Substitutions in a minibinder against a MarR family regulator

The binder covers a patch of helices, with neighbouring loops and strands, on a bacterial DNA-binding transcriptional regulator of the MarR family. This surface mixes small polar and nonpolar side chains with positively charged ones.

Target sequence: MTSYTPDDTAAQPAALASHTRSLMGKLRRQLREHSNHATLTQSQISVVLQLEKSGPATVSELARAEHMRSQSMSPIVASLVKEGLVAGTPDEVDGRKTRLILTEAGRKWLETGRSARQDWLSHRIEERLSETERTTFASALDLLTRLVED

Starting binder, a helical design of 94 residues: SEEELMEEEDFAFEQIAEAYIAARTGNLERAREIKESSLERIKDERLRGQFKEAMDLFLAKMRQLVAEQGEPDPDDIFDIFQEAMELLQERINQ

Predicted starting complex, target first:
């Protein structure tokens, strides 16, 4: 039996698995929030513009504004939520309804006006990690690769 | 009337989207509440049954997904939403 130390706990397989799962989830969400690689249809772009212009709205309000039925608007909204450009918040008047808002990622997508590169992660690494830390990170990615390969 | 049925159809599709949004925040209790309140609102019996079938599919698959993954992959949640929407559309078109 090994004696207890804090470092032993952090290196245990269960602890590593838990931490990796948590970080992958957070990283995936951040990439979606800051990504400009999402290719939007004309209908999706119209909805994003409508929310920027008019502020929070329900699906039915967006449907009316875009001259569509709610059954057609619902999947457009859902895909924008999936991409992290739109989010839901409870309606102050009727808490059973969701009001849709443009997220910070959605606003950034509009502000660029063009597909900015998918450079957010590269810039984040440049800003937050020293060159030595980037080398360490590359080694850690080699380890992660070994976990996901057959 | 046809206008009332169209309004209820739009409402039904909206409620599946509302349930999807709740599921994305991890709140399946909210998604279940949306199903129950929506069933009370839809007056057309055929549409109510079709909506119930689609929402039952959504909730059952979401429960299974949570049991399998704990914290579900958002792409899998979206796929379940699409299945429910397609089921409702298919039933309405029959």

All structures and binding outcomes here are computed estimates, and none has been measured. Each trial makes one substitution in the binder and is compared with the running best, initially the starting design.

Trial 1. Binder I21, in helix 1, rests against target T98. Does I21→V improve, impair or maintain binding?

Prediction: It likely maintains binding, and I21 stays. Valine touches target G88 instead, apparently trading one small contact for another.

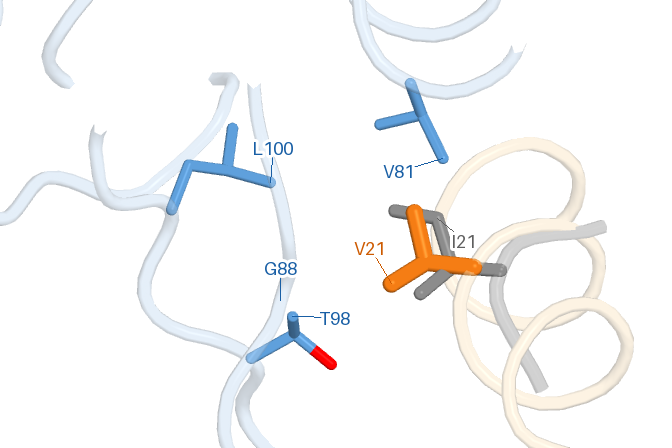
I21→V near target V81, G88, T98 and L100, with the old side chain gray, the new one orange and target residues blue. Here and below, any dashes link polar atoms that lie close in one sampled model; the text goes by what most predictions agree on, which may be fewer bonds.

Trial 2. Binder M6, in helix 1, lies against target R69 and hydrogen-bonds to it through its own backbone. Would swapping the running best for the M6→E variant be an improvement?

Prediction: No, it is a lateral change and is not kept. Glutamate preserves both contacts, with no salt bridge to show for its charge.

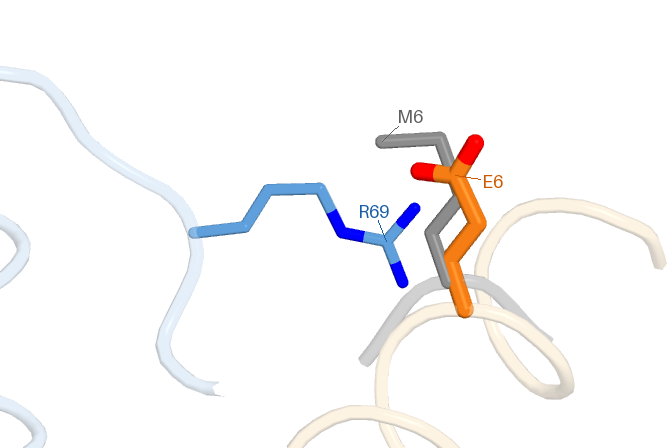
M6→E beside target R69.

Trial 3. Binder D75, in helix 4, forms a salt bridge with target K82. True or false: D75→Y would boost predicted affinity?

Prediction: False; modelled affinity stays level, and D75 remains. Tyrosine leans on target K82 and hydrogen-bonds to E83, while binder Y20 gains bonds to the target backbone at A78 and K82. These may offset the lost salt bridge.

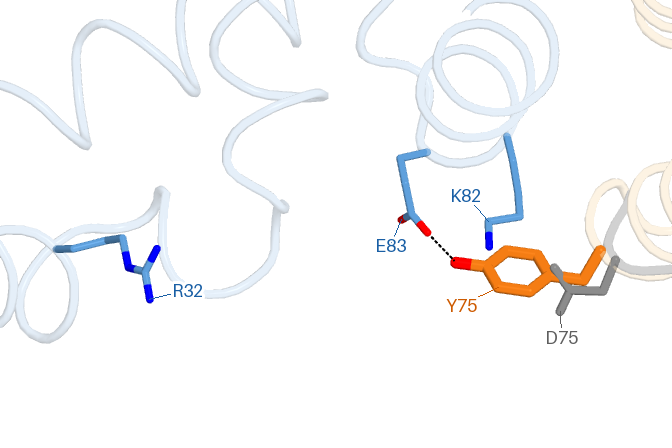
D75→Y with target R32, K82 and E83.

Trial 4. Binder F13, in helix 1, sits against target Q71. If the F13→L variant were built, would it beat the running best?

Prediction: Probably not; it falls far short and is dropped. Leucine still meets Q71, but binder M6 and E9 lose target R69, even as binder I21 and R30 gain contacts. The broad ring may help seat the start of helix 1.

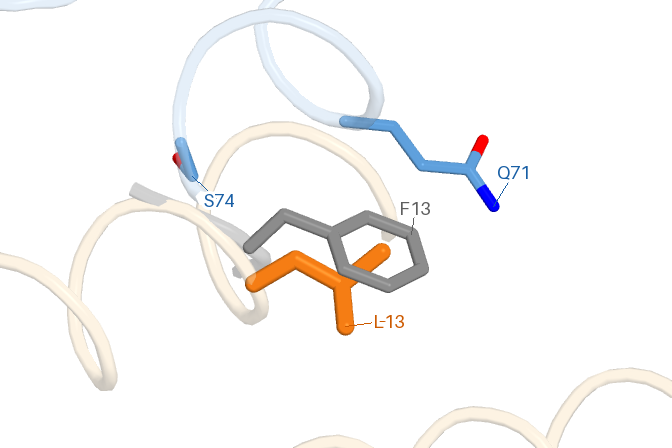
F13→L with target Q71 and S74.

Trial 5. Binder D10, in helix 1, touches target R69 and S70 and forms a salt bridge with R69. Is D10→T expected to help, harm or preserve binding?

Prediction: It likely harms binding greatly, so D10 stays. The variant cannot be placed reliably on the target, leaving its contacts unknown. Losing the charge that pairs with R69 is a plausible cause.

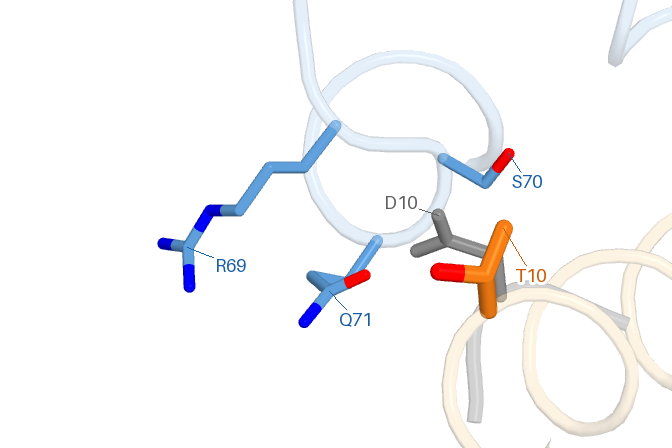
D10→T with target R69, S70 and Q71.

Trial 6. D10→I puts a branched hydrocarbon in place of the same binder aspartate, which pairs with target R69. Would this variant improve on the running best?

Prediction: No, it is a large setback and is discarded. No dependable bound arrangement emerges. Isoleucine offers neither charge nor side-chain hydrogen bonds, which probably suits this polar spot poorly.

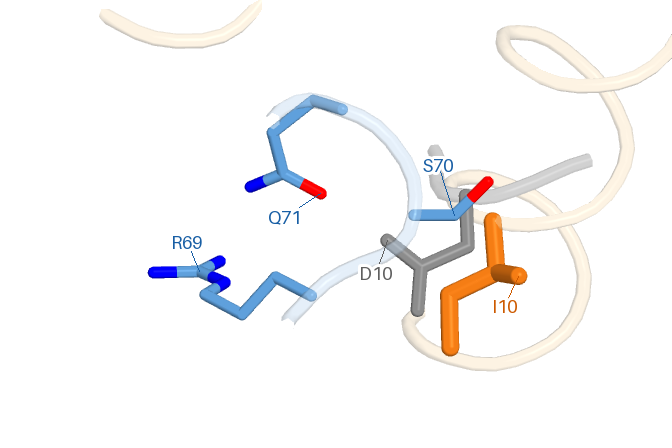
D10→I with target R69, S70 and Q71.

Trial 7. Binder R30, in helix 2, lies along target R96 and hydrogen-bonds to the backbone of G95 and R96. True or false: R30→F would raise computed affinity?

Prediction: False; computed affinity holds steady, and R30 is retained. Phenylalanine only grazes target G95, suggesting that the arginine's bonds to this loop contribute little.

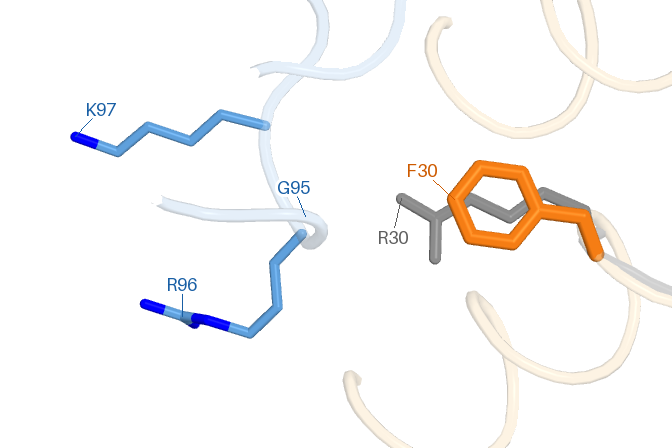
R30→F near target G95, R96 and K97.

Trial 8. D10→L replaces the binder's acid beside target R69 and S70 with a nonpolar side chain of similar shape. Once built, would it outdo the running best?

Prediction: Probably not; it trails by a wide margin and is set aside. Its position on the target is uncertain, but the outcome suggests that shape cannot stand in for charge here.

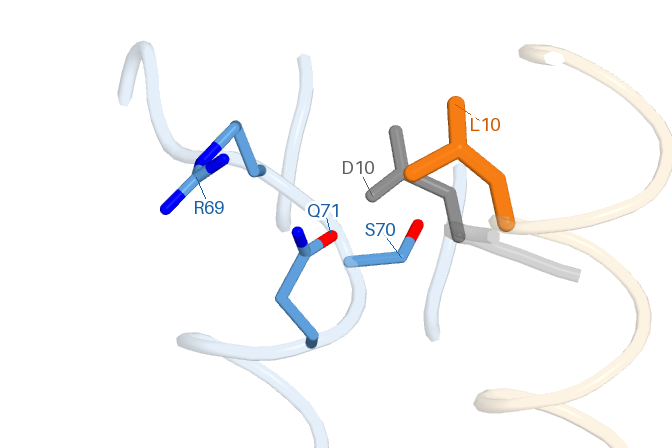
D10→L with target R69, S70 and Q71.

Trial 9. Binder E14, in helix 1, touches target V59 and hydrogen-bonds to the side chain and backbone of S60. Does E14→M improve, impair or maintain binding?

Prediction: It likely maintains binding, so E14 stays. Methionine nestles against target V59, S60 and S70. This packing may compensate for the missing S60 bonds and for contacts lost by binder M6, E9 and M85.

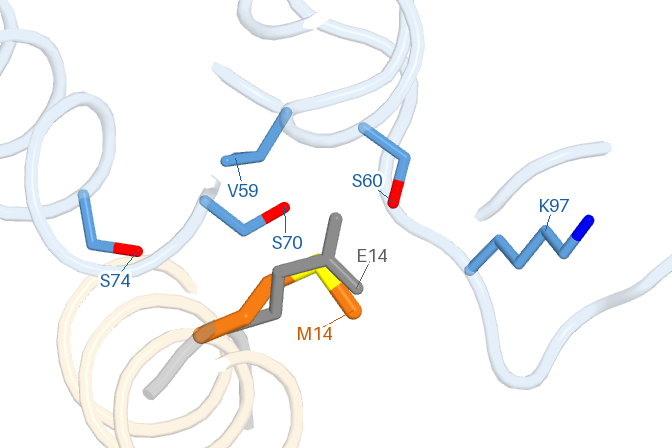
E14→M among target V59, S60, S70, S74 and K97.

Trial 10. Binder Y20, in helix 1, covers target A78 and V81. Would switching to the Y20→T variant be a step up?

Prediction: No, it is a sideways move, and Y20 remains. Threonine makes no lasting target contact, and binder M6 loses its backbone bond to target R69. The ring's packing seems dispensable in this design.

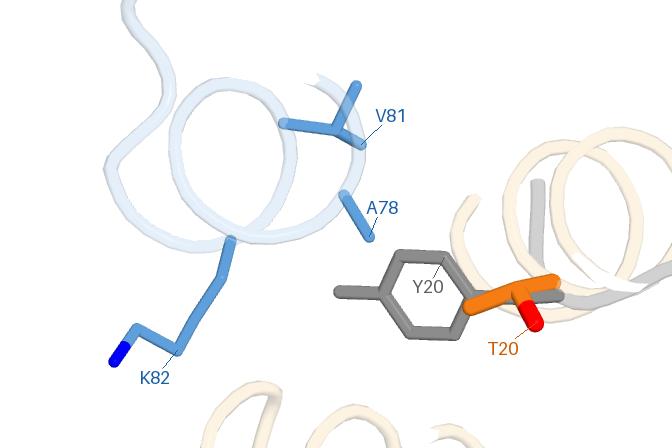
Y20→T with target A78, V81 and K82.

Trial 11. Binder T25, in helix 1, has no consistent contact with the target. True or false: T25→Q would increase predicted affinity?

Prediction: True, predicted affinity goes up, and this variant becomes the running best. Glutamine hydrogen-bonds to the backbone of target G88, and binder Y20 gains a bond to the backbone of target A78. The longer side chain probably reaches a strand that threonine cannot.

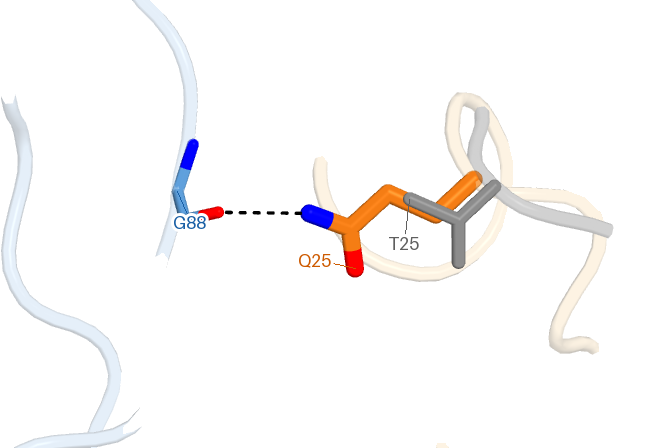
T25→Q beside target G88.

Trial 12. In the running best, binder R24 of helix 1 touches target V81 and hydrogen-bonds to its backbone. Assuming the R24→M variant were built, would it bind better?

Prediction: Most likely, yes, and M24 is carried forward with Q25. Methionine lies against V81 without the hydrogen bond, and binder F81 gains contact with target S74. A flexible, uncharged side chain may be a better neighbour for the nonpolar valine.

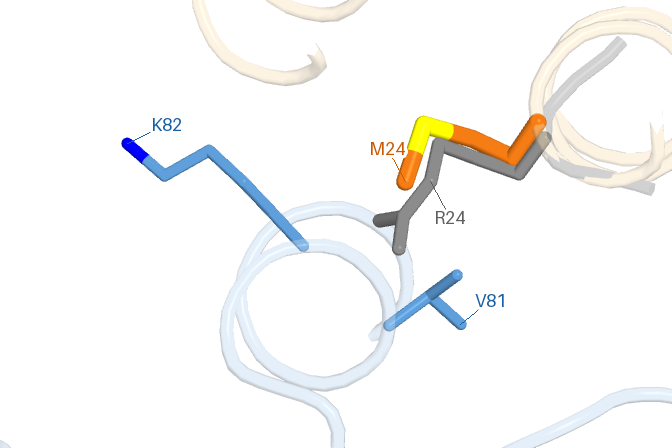
R24→M with target V81 and K82.

Trial 13. Binder R32, in helix 2, makes no persistent target contact. Does the charge reversal R32→E strengthen, weaken or preserve modelled binding?

Prediction: It likely preserves binding and is not adopted. Glutamate also stays clear of the target, which may explain the tie, although binder R30 picks up a bond to the backbone of target G95.

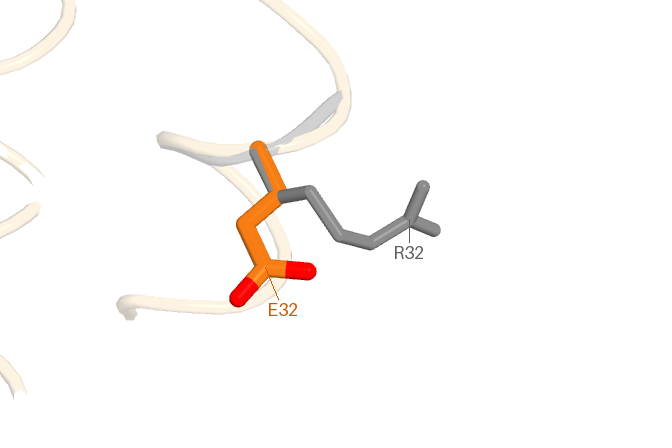
R32→E on the binder, with no target residue near enough to draw.

Trial 14. Binder E18, in helix 1, touches target T98 and hydrogen-bonds to its side chain and backbone. Would exchanging the running best for the E18→Y variant pay off?

Prediction: Yes, it is an improvement and becomes the running best. Tyrosine presses against target V59 and T98 and hydrogen-bonds to the V59 backbone. Binder E14 leaves target S70 and bonds to the S60 backbone, while binder I21 shifts from target T98 to V81. The ring probably fills this space more fully while still offering a polar tip.

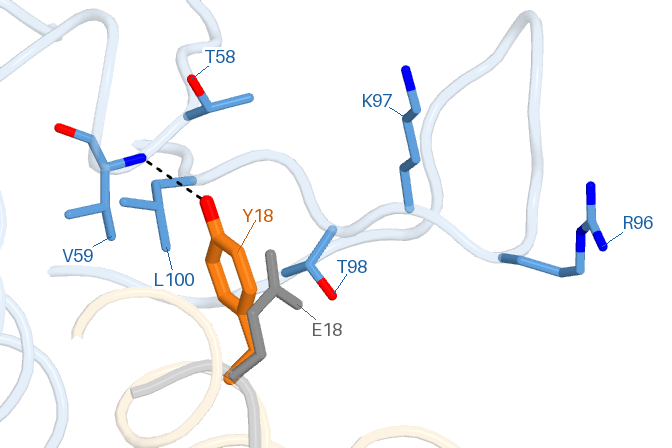
E18→Y among target T58, V59, R96, K97, T98 and L100.

Trial 15. Binder Y20 now hydrogen-bonds to the backbone of target A78 as well as covering A78 and V81. True or false: Y20→F would lift expected affinity?

Prediction: False; expected affinity is about the same, and Y20 is kept. Phenylalanine retains the packing without the bond, and binder R30 no longer lies against target R96. The hydroxyl appears to add little.

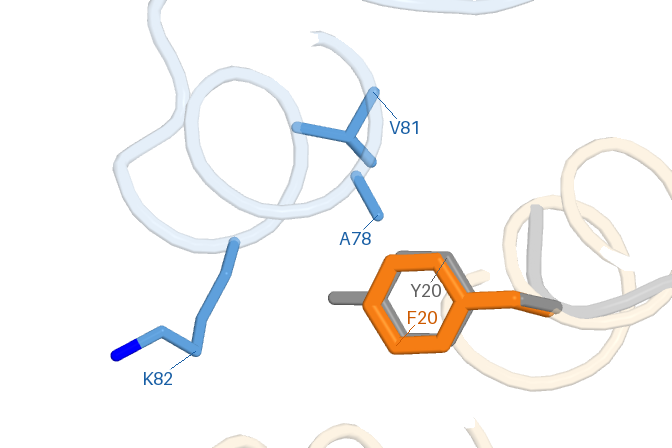
Y20→F with target A78, V81 and K82.

Trial 16. Binder D10 still touches target R69 and S70, with a salt bridge to R69 and now a hydrogen bond to the S70 backbone. If made, would the D10→E variant beat the running best?

Prediction: Probably not; they come out even, and D10 stays. Glutamate keeps these contacts and adds a bond to the S70 side chain. Binder F81 and M85 gain contacts, while M6 loses one. Set beside threonine, isoleucine and leucine, this suggests that negative charge matters more than length.

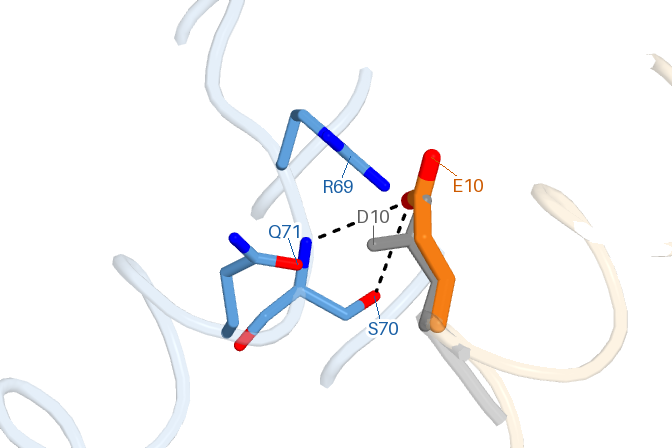
D10→E with target R69, S70 and Q71.

The best design overall carries E18→Y, R24→M and T25→Q. It is predicted to bind far better than the start, with a confidently modelled interface.

Final sequence: SEEELMEEEDFAFEQIAYAYIAAMQGNLERAREIKESSLERIKDERLRGQFKEAMDLFLAKMRQLVAEQGEPDPDDIFDIFQEAMELLQERINQ

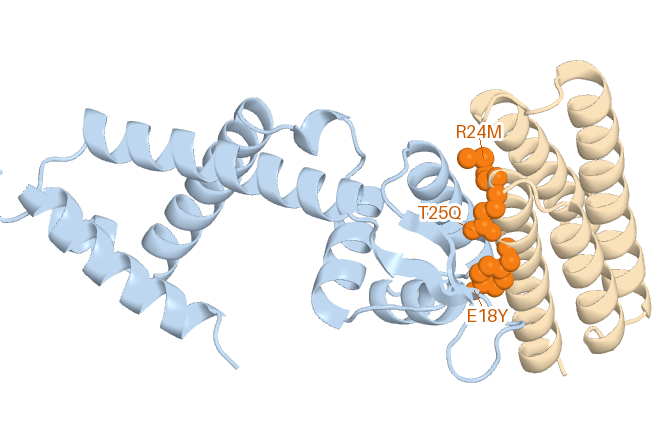
The final complex, with the target pale blue, the binder pale orange and side chains that differ from the start as orange spheres.

What does this target want from a binder? The predictions favor an acid at binder position 10, either aspartate or glutamate, facing target R69, and phenylalanine at 13 against target Q71. Further along helix 1, they favor tyrosine at 18 against target V59 and T98, glutamine at 25 reaching the backbone of target G88, and methionine over arginine at 24, although M24 is not among the final model's steady contacts. In helix 4, binder F78, F81 and M85 cover the target helix from S74 to K82, but no trial tests them.

Binder positions 6, 14, 20, 21, 30, 32 and 75 accept the substitutions tried with little predicted change. The choices to avoid, by these predictions, are an uncharged side chain at 10 and leucine in place of the aromatic ring at 13.